# Substitutions in an antibody Fv against an Alloscardovia protein

The target was the thiamine-binding protein domain-containing protein from Alloscardovia.

Target sequence: MNNCSIAIQVLPMKVSDYIPDIDRVIYYLQDRFPDAQVTPFETVIEGEYDECMDALRQCALIASEHGSDDIIVNAKIAYGQILTSEEKTSKFMK

Starting Fv, with VH and VL each numbered sequentially: VH: EVQLQQSGPELVQPGASVKISCKTSGYTFTDGWMHWVKQSHGKSLEWIGGIYPANGGTSYKQSFKDKATLTVDKSSSTAYMELNSLTSEDSAVYYCATNAGRYWGQGTLVTVSA VL: DILLTQSPAILSVSPGERVSFSCRASQSIVIPLHWFQQRINGSPRLLIEYADKLGSGIPSRFSGSGSGTDFTLTINSVESEDIADYYCQQVFDMPRTFGSGTKLEIK

A model of the two together, with the target as the first chain:
């Protein structure tokens, strides 16, 4: 049962060509969480708490591996009896 | 139960095109990527590309960018790969696979002969 | 492209033995590395995802370890049904790439 949702934004600092670093994080999150929602600002994952937190931990490592060694990760973490991304947004969908 | 059912084997002539289907069931088709993989006889697996059914976005290995075209039909939960200008080097088994390879199709044998 | 080098090309072991498969990446990939089994005439089957996470329905005799450039798949007690080719795959960067494979033979 999904009891966690995290909105993740990775900000590689002090590099001009940061798009590949962000793309690698998105590839990872989409591969691991098939229902991940990619937006212009962040990627939202949903799952079991420990799995979501493990994925969050890896984001900075993945982003820094071949680029900046100065990474900010912004995360919003929801835990417990949460609404899914679809439940939160469904009335605004076309 | 998740299933990926691919279309049957193809025997085609050089220069022709072939379109392989991968019909899915048992999961939400728009969740995650669909990947396509080539395996020539006796050789390793080679990633061709992937398609994200929710928006139709694609990513291709550079060597396949002019060879393969990936599409989806969301209404039938089916992914397609078209291979064009076929040569003997395109003779292989082709697989569709979800995301991390958690589910694979049974493979489609394509044989290109003169 | 990230090259994955698998060694050895062929492993020949007796039933019940412990066996390890090596996969080395040409550059560090952190942990997005998967292992697949392919029996003759079969489709690939996911064994291990993200270096060390056991795939759904996979027997516990399979395990994975490693990070960065060096990754290992282990079967702690080989069974006859394990005769297959084994492939690693990286999904850290595009294009996704597979290793050349290791064939497991049972003596």
């Amino acid at each position: 049962m999904n009891n966690c949702s995290i909105a993740i934004q990775v900000l590689p600092m002090k590099v001009s060509d940061y798009i590949p670093d962000i793309d690698r994080v998105i590839y990872y999150l989409q591969d691991r969480f098939p229902d991940a929602q990619v937006t212009p600002f962040e990627t939202v994952i949903e799952g079991e708490y420990d799995e979501c937190m493990d994925a969050l931990r890896q984001c900075a490592l993945i982003a820094s591996e071949h680029g900046s060694d100065d990474i900010i990760v912004n995360a919003k973490i929801a835990y417990g009896q949460i609404l899914t991304s679809e439940e939160k947004t469904s009335k605004f969908m076309k | 139960e998740v299933q990926l059912q691919q279309s049957g084997p193809e025997l085609v002539q050089p220069g022709a095109s072939v379109k392989i289907s991968c019909k899915t069931s048992g999961y939400t088709f728009t969740d995650g990527w669909m990947h396509w993989v080539k395996q020539s006889h006796g050789k390793s697996l080679e990633w061709i590309g992937g398609i994200y059914p929710a928006n139709g976005g694609t990513s291709y290995k550079q060597s396949f960018k002019d060879k393969a075209t990936l599409t989806v039909d969301k209404s039938s939960s089916t992914a397609y790969m078209e291979l064009n200008s076929l040569t003997s080097e395109d003779s292989a088994v082709y697989y569709c696979a979800t995301n991390a390879g958690r589910y694979w199709g049974q493979g489609t044998l394509v044989t290109v002969s003169a | 492209d990230i090259l994955l080098t698998q060694s050895p090309a062929i492993l020949s072991v007796s039933p019940g033995e412990r066996v390890s498969f090596s996969c080395r990446a040409s550059q560090s990939i952190v942990i997005p590395l998967h292992w697949f089994q392919q029996r003759i005439n079969g489709s690939p089957r996911l064994l291990i995802e993200y270096a060390d996470k056991l795939g759904s329905g996979i027997p516990s005799r399979f395990s994975g370890s490693g990070s960065g450039t060096d990754f290992t798949l282990t079967i702690n007690s080989v069974e006859s049904e394990d005769i297959a080719d084994y492939y690693c795959q990286q999904v850290f960067d595009m294009p996704r790439t597979f290793g050349s494979g290791t064939k497991l033979e049972i003596k």

All structures and binding effects described here were computed predictions, not measurements.

## VL methionine 94 to alanine and arginine 96 to serine

For the variant changing VL methionine 94 to alanine and VL arginine 96 to serine, the interface was predicted to bind worse than that of the starting design. VL Met94 had rested against target Tyr27, and VL Arg96 had formed a salt bridge with target Asp31. Neither shorter side chain kept a steady contact, so either loss could have mattered. The starting design remained the parent.

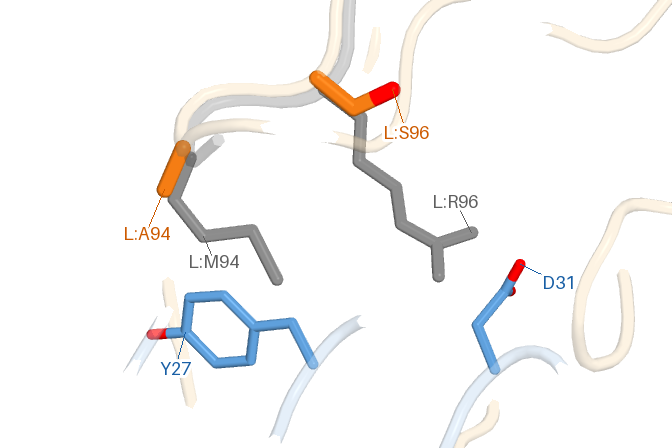
VL methionine 94 to alanine and arginine 96 to serine, with old side chains gray, new ones orange, and target Tyr27 and Asp31 blue. Only one of the repeated predictions is pictured each time, with dashes for its possible hydrogen bonds; the discussion ignores those that don't recur across predictions.

## VL proline 32 to valine

With VL proline 32 changed to valine, predicted recognition of the target improved. In CDR-L1, proline had only grazed target Tyr28 and Ile62, whereas valine packed against both, suggesting that its branched side chain fitted this hydrophobic patch better. VH Asn99 also gained contact with target Asp31, while VL Ile31 lost target Tyr28. This variant became the parent.

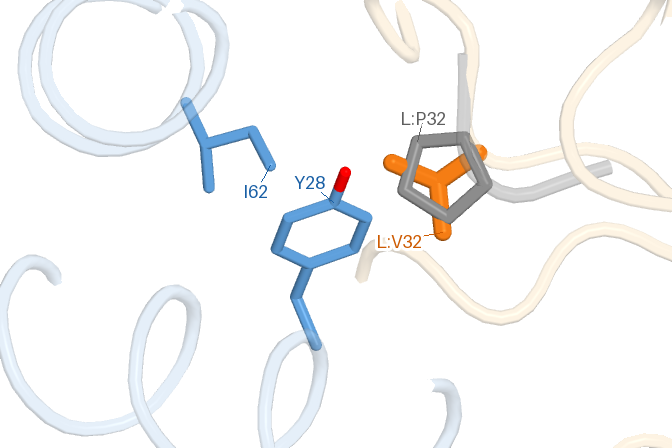
VL proline 32 to valine, with target Tyr28 and Ile62.

## VH glycine 32 to isoleucine and VL lysine 53 to threonine

The outcome of VH glycine 32 to isoleucine with VL lysine 53 to threonine was a large loss of predicted binding. VH Gly32 had made a backbone-to-backbone hydrogen bond with target Pro34, and VL Lys53 a salt bridge with target Asp54. The variant could not be placed reliably on the target, so crowding at the glycine site and loss of the charge pair were only possible explanations. Neither substitution was kept.

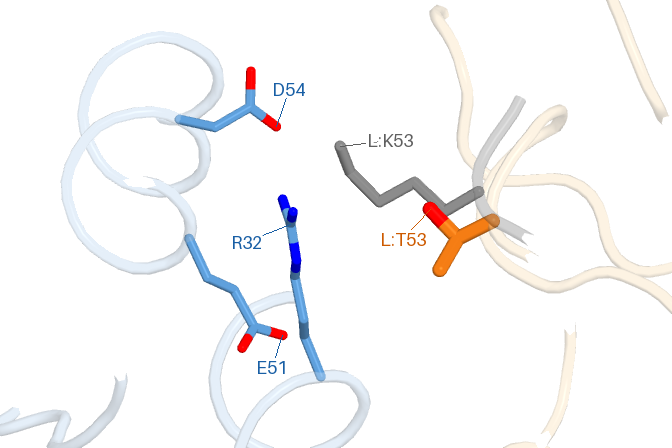
VL lysine 53 to threonine, with target Arg32, Glu51 and Asp54.

## VL tyrosine 50 to threonine

The binder with VL tyrosine 50 changed to threonine was a far weaker predicted hit than the parent and was set aside. This CDR-L2 tyrosine had lain against target Tyr28, Asp31 and Arg32, hydrogen bonding to the aspartate side chain and to the backbone of the latter two residues. Threonine merely brushed target Tyr28. It retained a hydroxyl, but apparently lacked the ring's reach and packing surface.

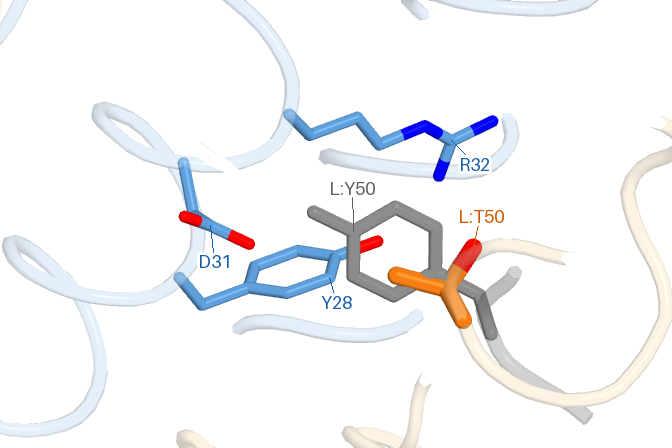
VL tyrosine 50 to threonine, with target Tyr28, Asp31 and Arg32.

## VL phenylalanine 92 to histidine

The VL phenylalanine 92 to histidine variant was expected to bind less avidly than the parent. In CDR-L3, phenylalanine had touched target Arg24, Ile62, Glu65 and His66, of which histidine kept only Arg24 and Glu65. The smaller, more polar ring probably suited the isoleucine less well. Hydrogen bonds from VL Ser28 to target His66 and from VL His34 to target Asp31 also disappeared. Phenylalanine stayed.

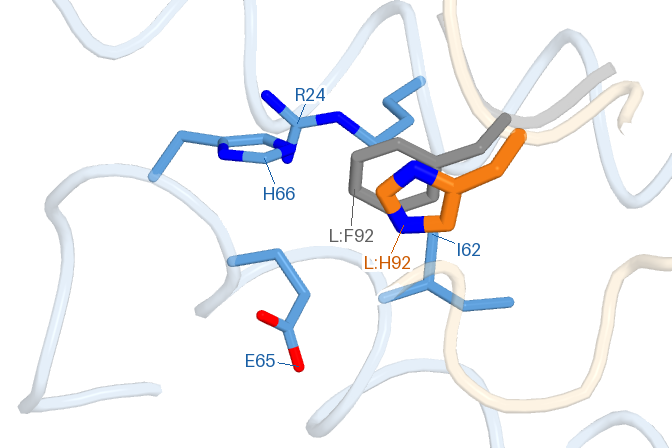
VL phenylalanine 92 to histidine, with target Arg24, Ile62, Glu65 and His66.

## VL valine 30 to tyrosine and isoleucine 31 to leucine

Upon changing VL valine 30 to tyrosine and VL isoleucine 31 to leucine, the complex was predicted to form far less readily. The valine had sat against target Leu61, Ile62 and Glu65, and the isoleucine against target Gln58. Reshaping both may have spoiled the fit of CDR-L1 to this helix, but no dependable model of the complex emerged to show how. The parent was retained.

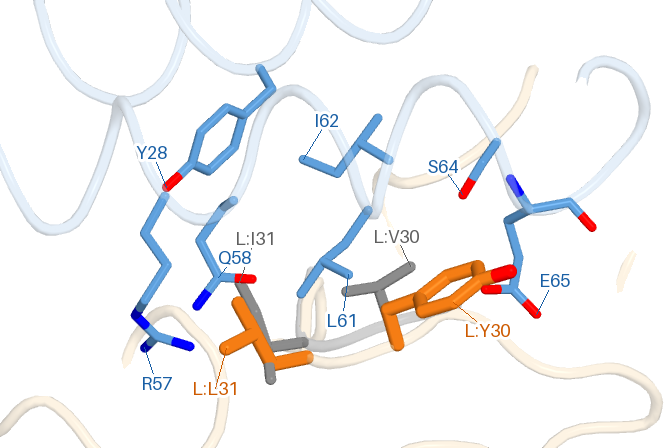
VL valine 30 to tyrosine and isoleucine 31 to leucine, laid onto the parent's pose, with target Gln58, Leu61, Ile62 and Glu65.

## VL isoleucine 29 to leucine and arginine 96 to valine

For the variant combining VL isoleucine 29 to leucine with VL arginine 96 to valine, modelled binding was worse. VL position 29 had no stable target contact before or after, while valine could not replace the salt bridge to target Asp31. VL Tyr50 and Lys53 also lost contacts. This second setback on removing VL Arg96 suggested that its charge mattered, although neither variant isolated it. Both substitutions were dropped.

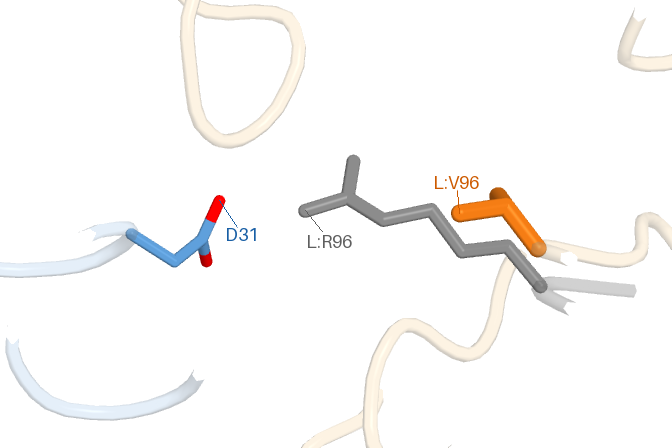
VL arginine 96 to valine, with target Asp31.

## VH alanine 100 to lysine

When VH alanine 100 was changed to lysine, predicted recognition continued essentially unaltered. A positive charge near target Asp31 might have seemed attractive, but this CDR-H3 lysine only skimmed that residue and target Arg32, forming no salt bridge. The alanine's backbone hydrogen bond to target Asp31 vanished, as did bonds from VH Arg102 and VL Tyr50 to the target backbone. The contacts did not explain why these losses were tolerated. The parent stood.

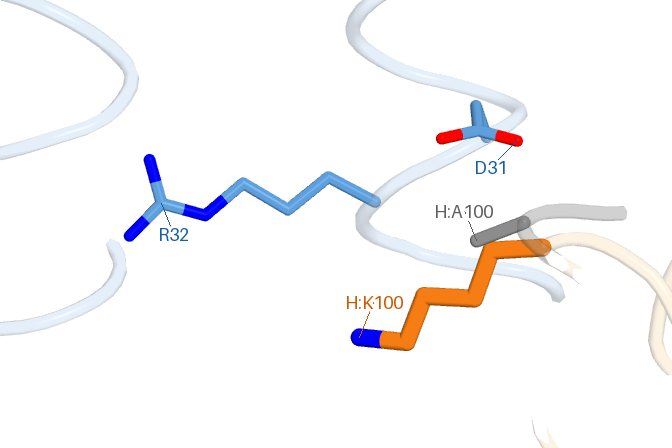
VH alanine 100 to lysine, with target Asp31 and Arg32.

## VL valine 32 to proline and phenylalanine 92 to tyrosine

The outcome of VL valine 32 to proline with VL phenylalanine 92 to tyrosine was a loss of computed binding. Restoring proline gave up the closer packing against target Tyr28 and Ile62. Tyrosine kept target Arg24, Ile62 and His66 but lost Glu65, and VH Arg102 lost its hydrogen bonds to the target backbone. Undoing the earlier gain could have accounted for the result, leaving tyrosine's own effect uncertain. Neither substitution was carried forward.

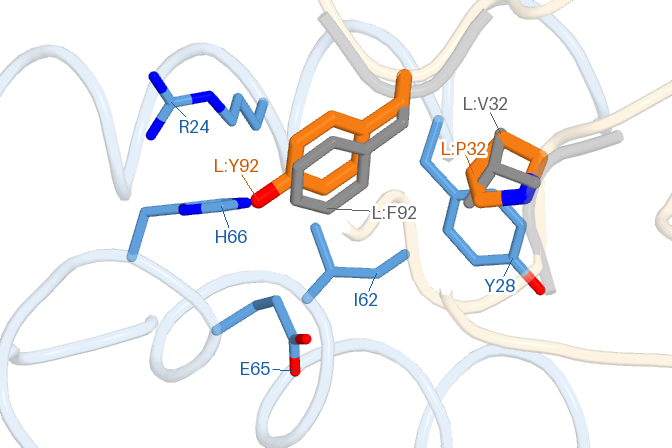
VL valine 32 to proline and phenylalanine 92 to tyrosine, with target Arg24, Tyr28, Ile62, Glu65 and His66.

## VL valine 30 to phenylalanine

Changing VL valine 30 to phenylalanine gave a far weaker predicted hit than the parent. The ring kept target Leu61, Ile62 and Glu65 and added Gln58. Across the interface, however, VH Asp31 lost target Pro34, and VH Ala100 and Arg102 lost hydrogen bonds to target Asp31. Accommodating the ring may have shifted the Fv, buying local contact at the expense of VH. Valine stayed.

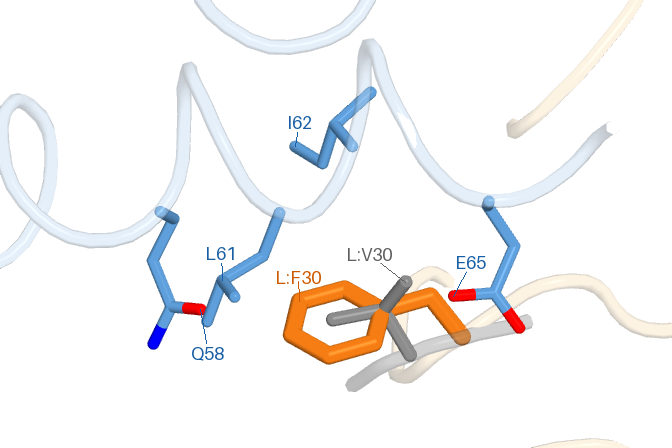
VL valine 30 to phenylalanine, with target Gln58, Leu61, Ile62 and Glu65.

## VH asparagine 99 to histidine

The VH asparagine 99 to histidine variant was predicted to bind about as well as the parent. Asparagine had hydrogen bonded to the backbone of target Gln30 and touched target Asp31; histidine leaned on target Pro34 instead. Hydrogen bonding to target Asp31 thinned, while VH Ala100 gained packing against it. These exchanges apparently balanced, and the parent was unchanged.

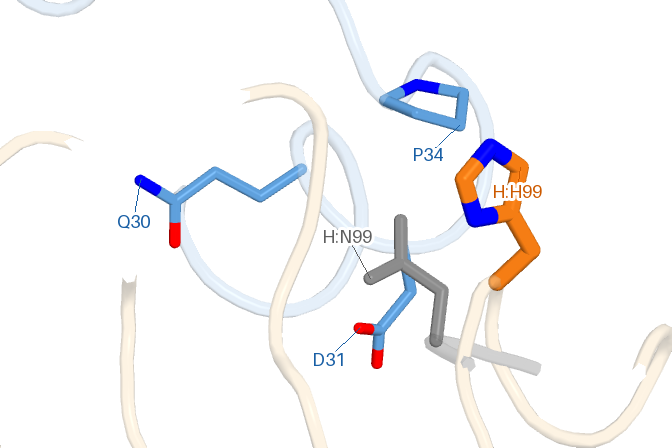
VH asparagine 99 to histidine, with target Gln30, Asp31 and Pro34.

## VL valine 30 to tryptophan

Upon changing VL valine 30 to tryptophan, the modelled complex formed about as readily. Tryptophan kept target Leu61 and Glu65, lost Ile62 and hydrogen bonded to Gln58. Some VH contacts again fell away, but the new bond, which a phenylalanine side chain cannot make, may have compensated. Size alone therefore did not explain the results at this position. The parent kept its valine.

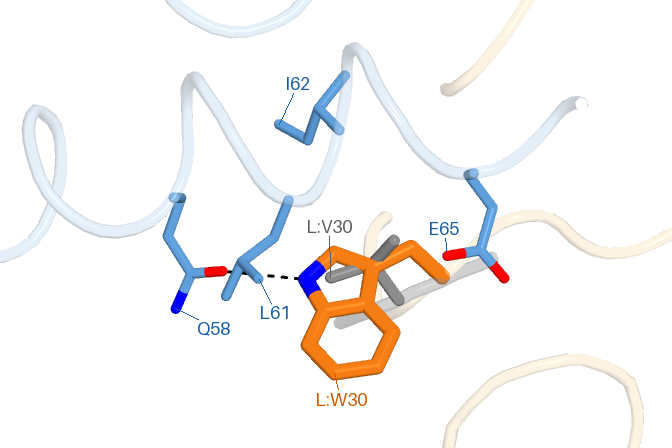
VL valine 30 to tryptophan, with target Gln58, Leu61, Ile62 and Glu65.

## VH asparagine 99 to glutamate and alanine 100 to valine

For the variant pairing VH asparagine 99 to glutamate with VH alanine 100 to valine, predicted binding was far worse. Both new residues touched and hydrogen bonded to target Asp31, but glutamate brought a negative charge close to that aspartate. VH Arg102 and VL Tyr50 also lost bonds to the target backbone. Repulsion was a plausible cause, though valine's contribution could not be separated. The pair was discarded.

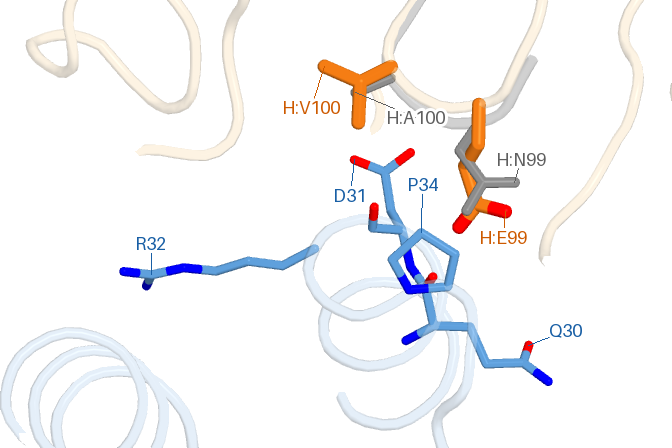
VH asparagine 99 to glutamate and alanine 100 to valine, with target Gln30, Asp31, Arg32 and Pro34.

## VH arginine 102 to methionine and VL histidine 34 to asparagine

With VH arginine 102 changed to methionine and VL histidine 34 to asparagine, predicted recognition deteriorated sharply. The arginine had hydrogen bonded to the backbone of target Asp31 and Arg32, and the histidine to that aspartate's side chain. Neither replacement held a contact, and VH Ala100 and VL Ser28 lost interactions too. Methionine lacks side-chain hydrogen bond donors and asparagine has less reach than histidine, so either could have contributed. The parent was retained.

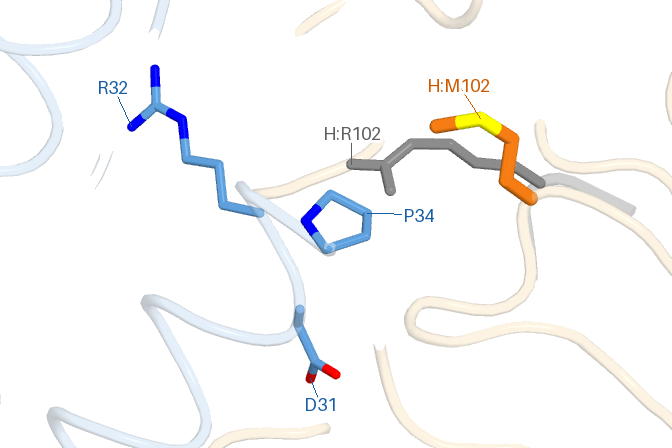
VH arginine 102 to methionine, with target Asp31, Arg32 and Pro34.

## VH asparagine 99 to glycine and VL valine 91 to threonine

The outcome of VH asparagine 99 to glycine with VL valine 91 to threonine was a gain in predicted binding. Glycine gave up the bond to the target Gln30 backbone and scarcely met target Asp31, which VL position 91 only grazed before and after. VH Arg102 gained packing against target Arg32, but it and VH Ala100 lost hydrogen bonds to target Asp31, and VL Val32 lost target Tyr28.

These contacts did not readily explain the gain. Glycine may have let CDR-H3 relax, or threonine may have suited the polar surroundings, but neither was tested alone. This variant became the parent.

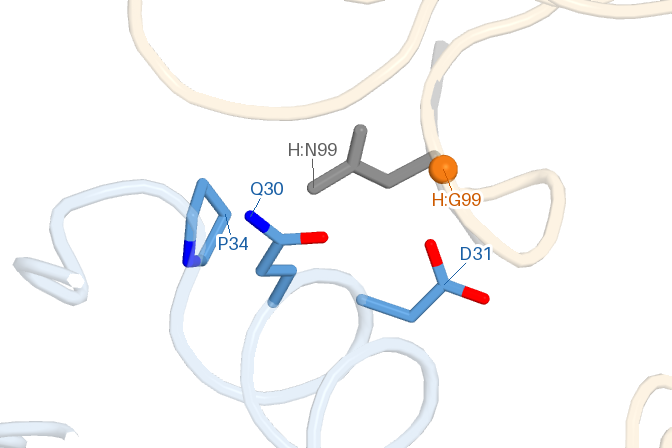
VH asparagine 99 to glycine, with target Gln30, Asp31 and Pro34.

## VH tryptophan 33 to tyrosine and VL lysine 53 to arginine

The binder with VH tryptophan 33 changed to tyrosine and VL lysine 53 to arginine was a weaker predicted hit than the new parent. Tyrosine kept target Tyr27 but lost the packing and hydrogen bond to target Gln30, against which VH Tyr52 also stopped packing. Arginine remained near the like-charged target Arg32 and formed salt bridges with target Glu51 as well as Asp54. The losses around the glutamine may have outweighed the added charge pair. Neither substitution was kept.

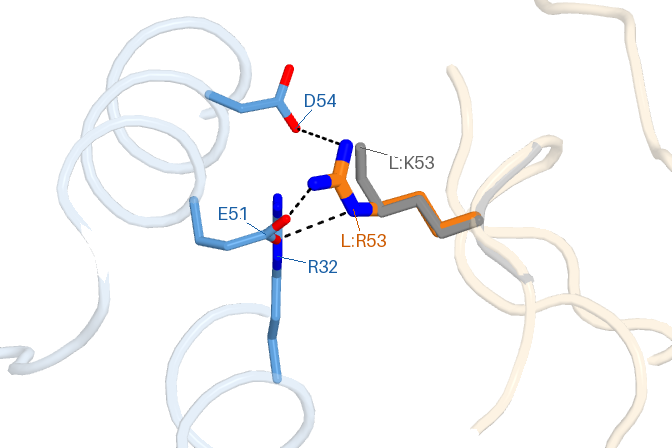
VL lysine 53 to arginine, with target Arg32, Glu51 and Asp54.

## VH alanine 100 to lysine beside VH Gly99

Made from the parent containing VH Gly99 and VL Thr91, the VH alanine 100 to lysine variant was expected to bind less avidly. Alanine had packed against target Asp31, which lysine hardly reached, and VH Arg102 lost both its packing and its hydrogen bond with target Arg32. The same substitution had been neutral earlier, so its cost apparently depended on the surrounding residues. Alanine stayed.

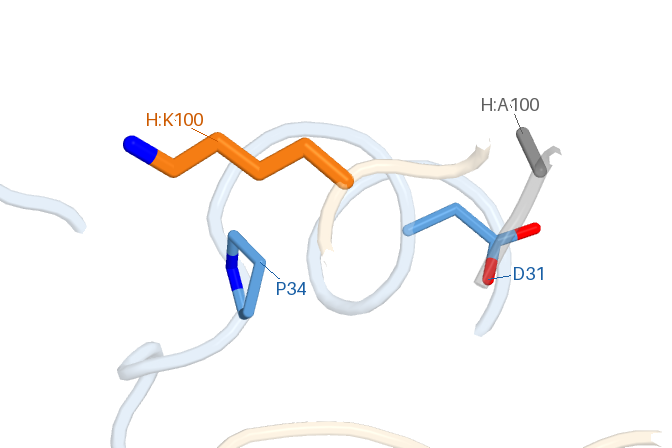
VH alanine 100 to lysine, with the parent laid onto the new pose beside target Asp31 and Pro34.

## The resulting design

The best design carried VL proline 32 to valine, VH asparagine 99 to glycine and VL valine 91 to threonine. Its predicted binding was far better than that of the starting Fv, although the interface was modelled with only moderate confidence.

Final sequence: VH: EVQLQQSGPELVQPGASVKISCKTSGYTFTDGWMHWVKQSHGKSLEWIGGIYPANGGTSYKQSFKDKATLTVDKSSSTAYMELNSLTSEDSAVYYCATGAGRYWGQGTLVTVSA VL: DILLTQSPAILSVSPGERVSFSCRASQSIVIVLHWFQQRINGSPRLLIEYADKLGSGIPSRFSGSGSGTDFTLTINSVESEDIADYYCQQTFDMPRTFGSGTKLEIK

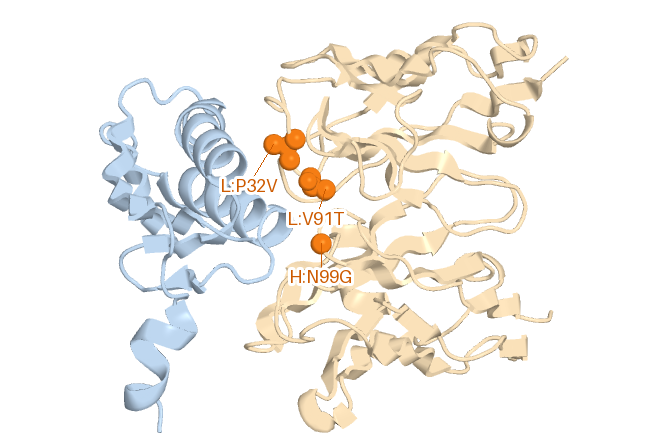
The whole final complex, with the target pale blue, the binder pale orange, and side chains that differ from the start as orange spheres.

## What this target wants from a binder

The predictions favored well-fitted hydrophobic side chains around target Leu61 and Ile62: valine at VL 30 and 32, and phenylalanine at VL 92. The other clear preference from a single substitution was tyrosine at VL 50, which combined packing against target Tyr28 and Arg32 with hydrogen bonding to the target backbone.

Paired substitutions gave less direct support to VL Arg96 opposite target Asp31, VH Arg102 against target Arg32, and VH Trp33 over target Tyr27 and Gln30. They were also consistent with keeping VH Gly32 by target Pro34 and VL Lys53 by target Asp54. In CDR-H3, the favored design had small residues, VH Gly99 and Ala100, accompanied by Thr91 in VL.

The predictions argued against threonine at VL 50, histidine at VL 92, phenylalanine at VL 30 and, less certainly, an acidic side chain beside target Asp31. Lysine at VH 100 offered no benefit in either parent. Added local contacts did not reliably improve predicted binding, so each substitution was best judged across the whole interface.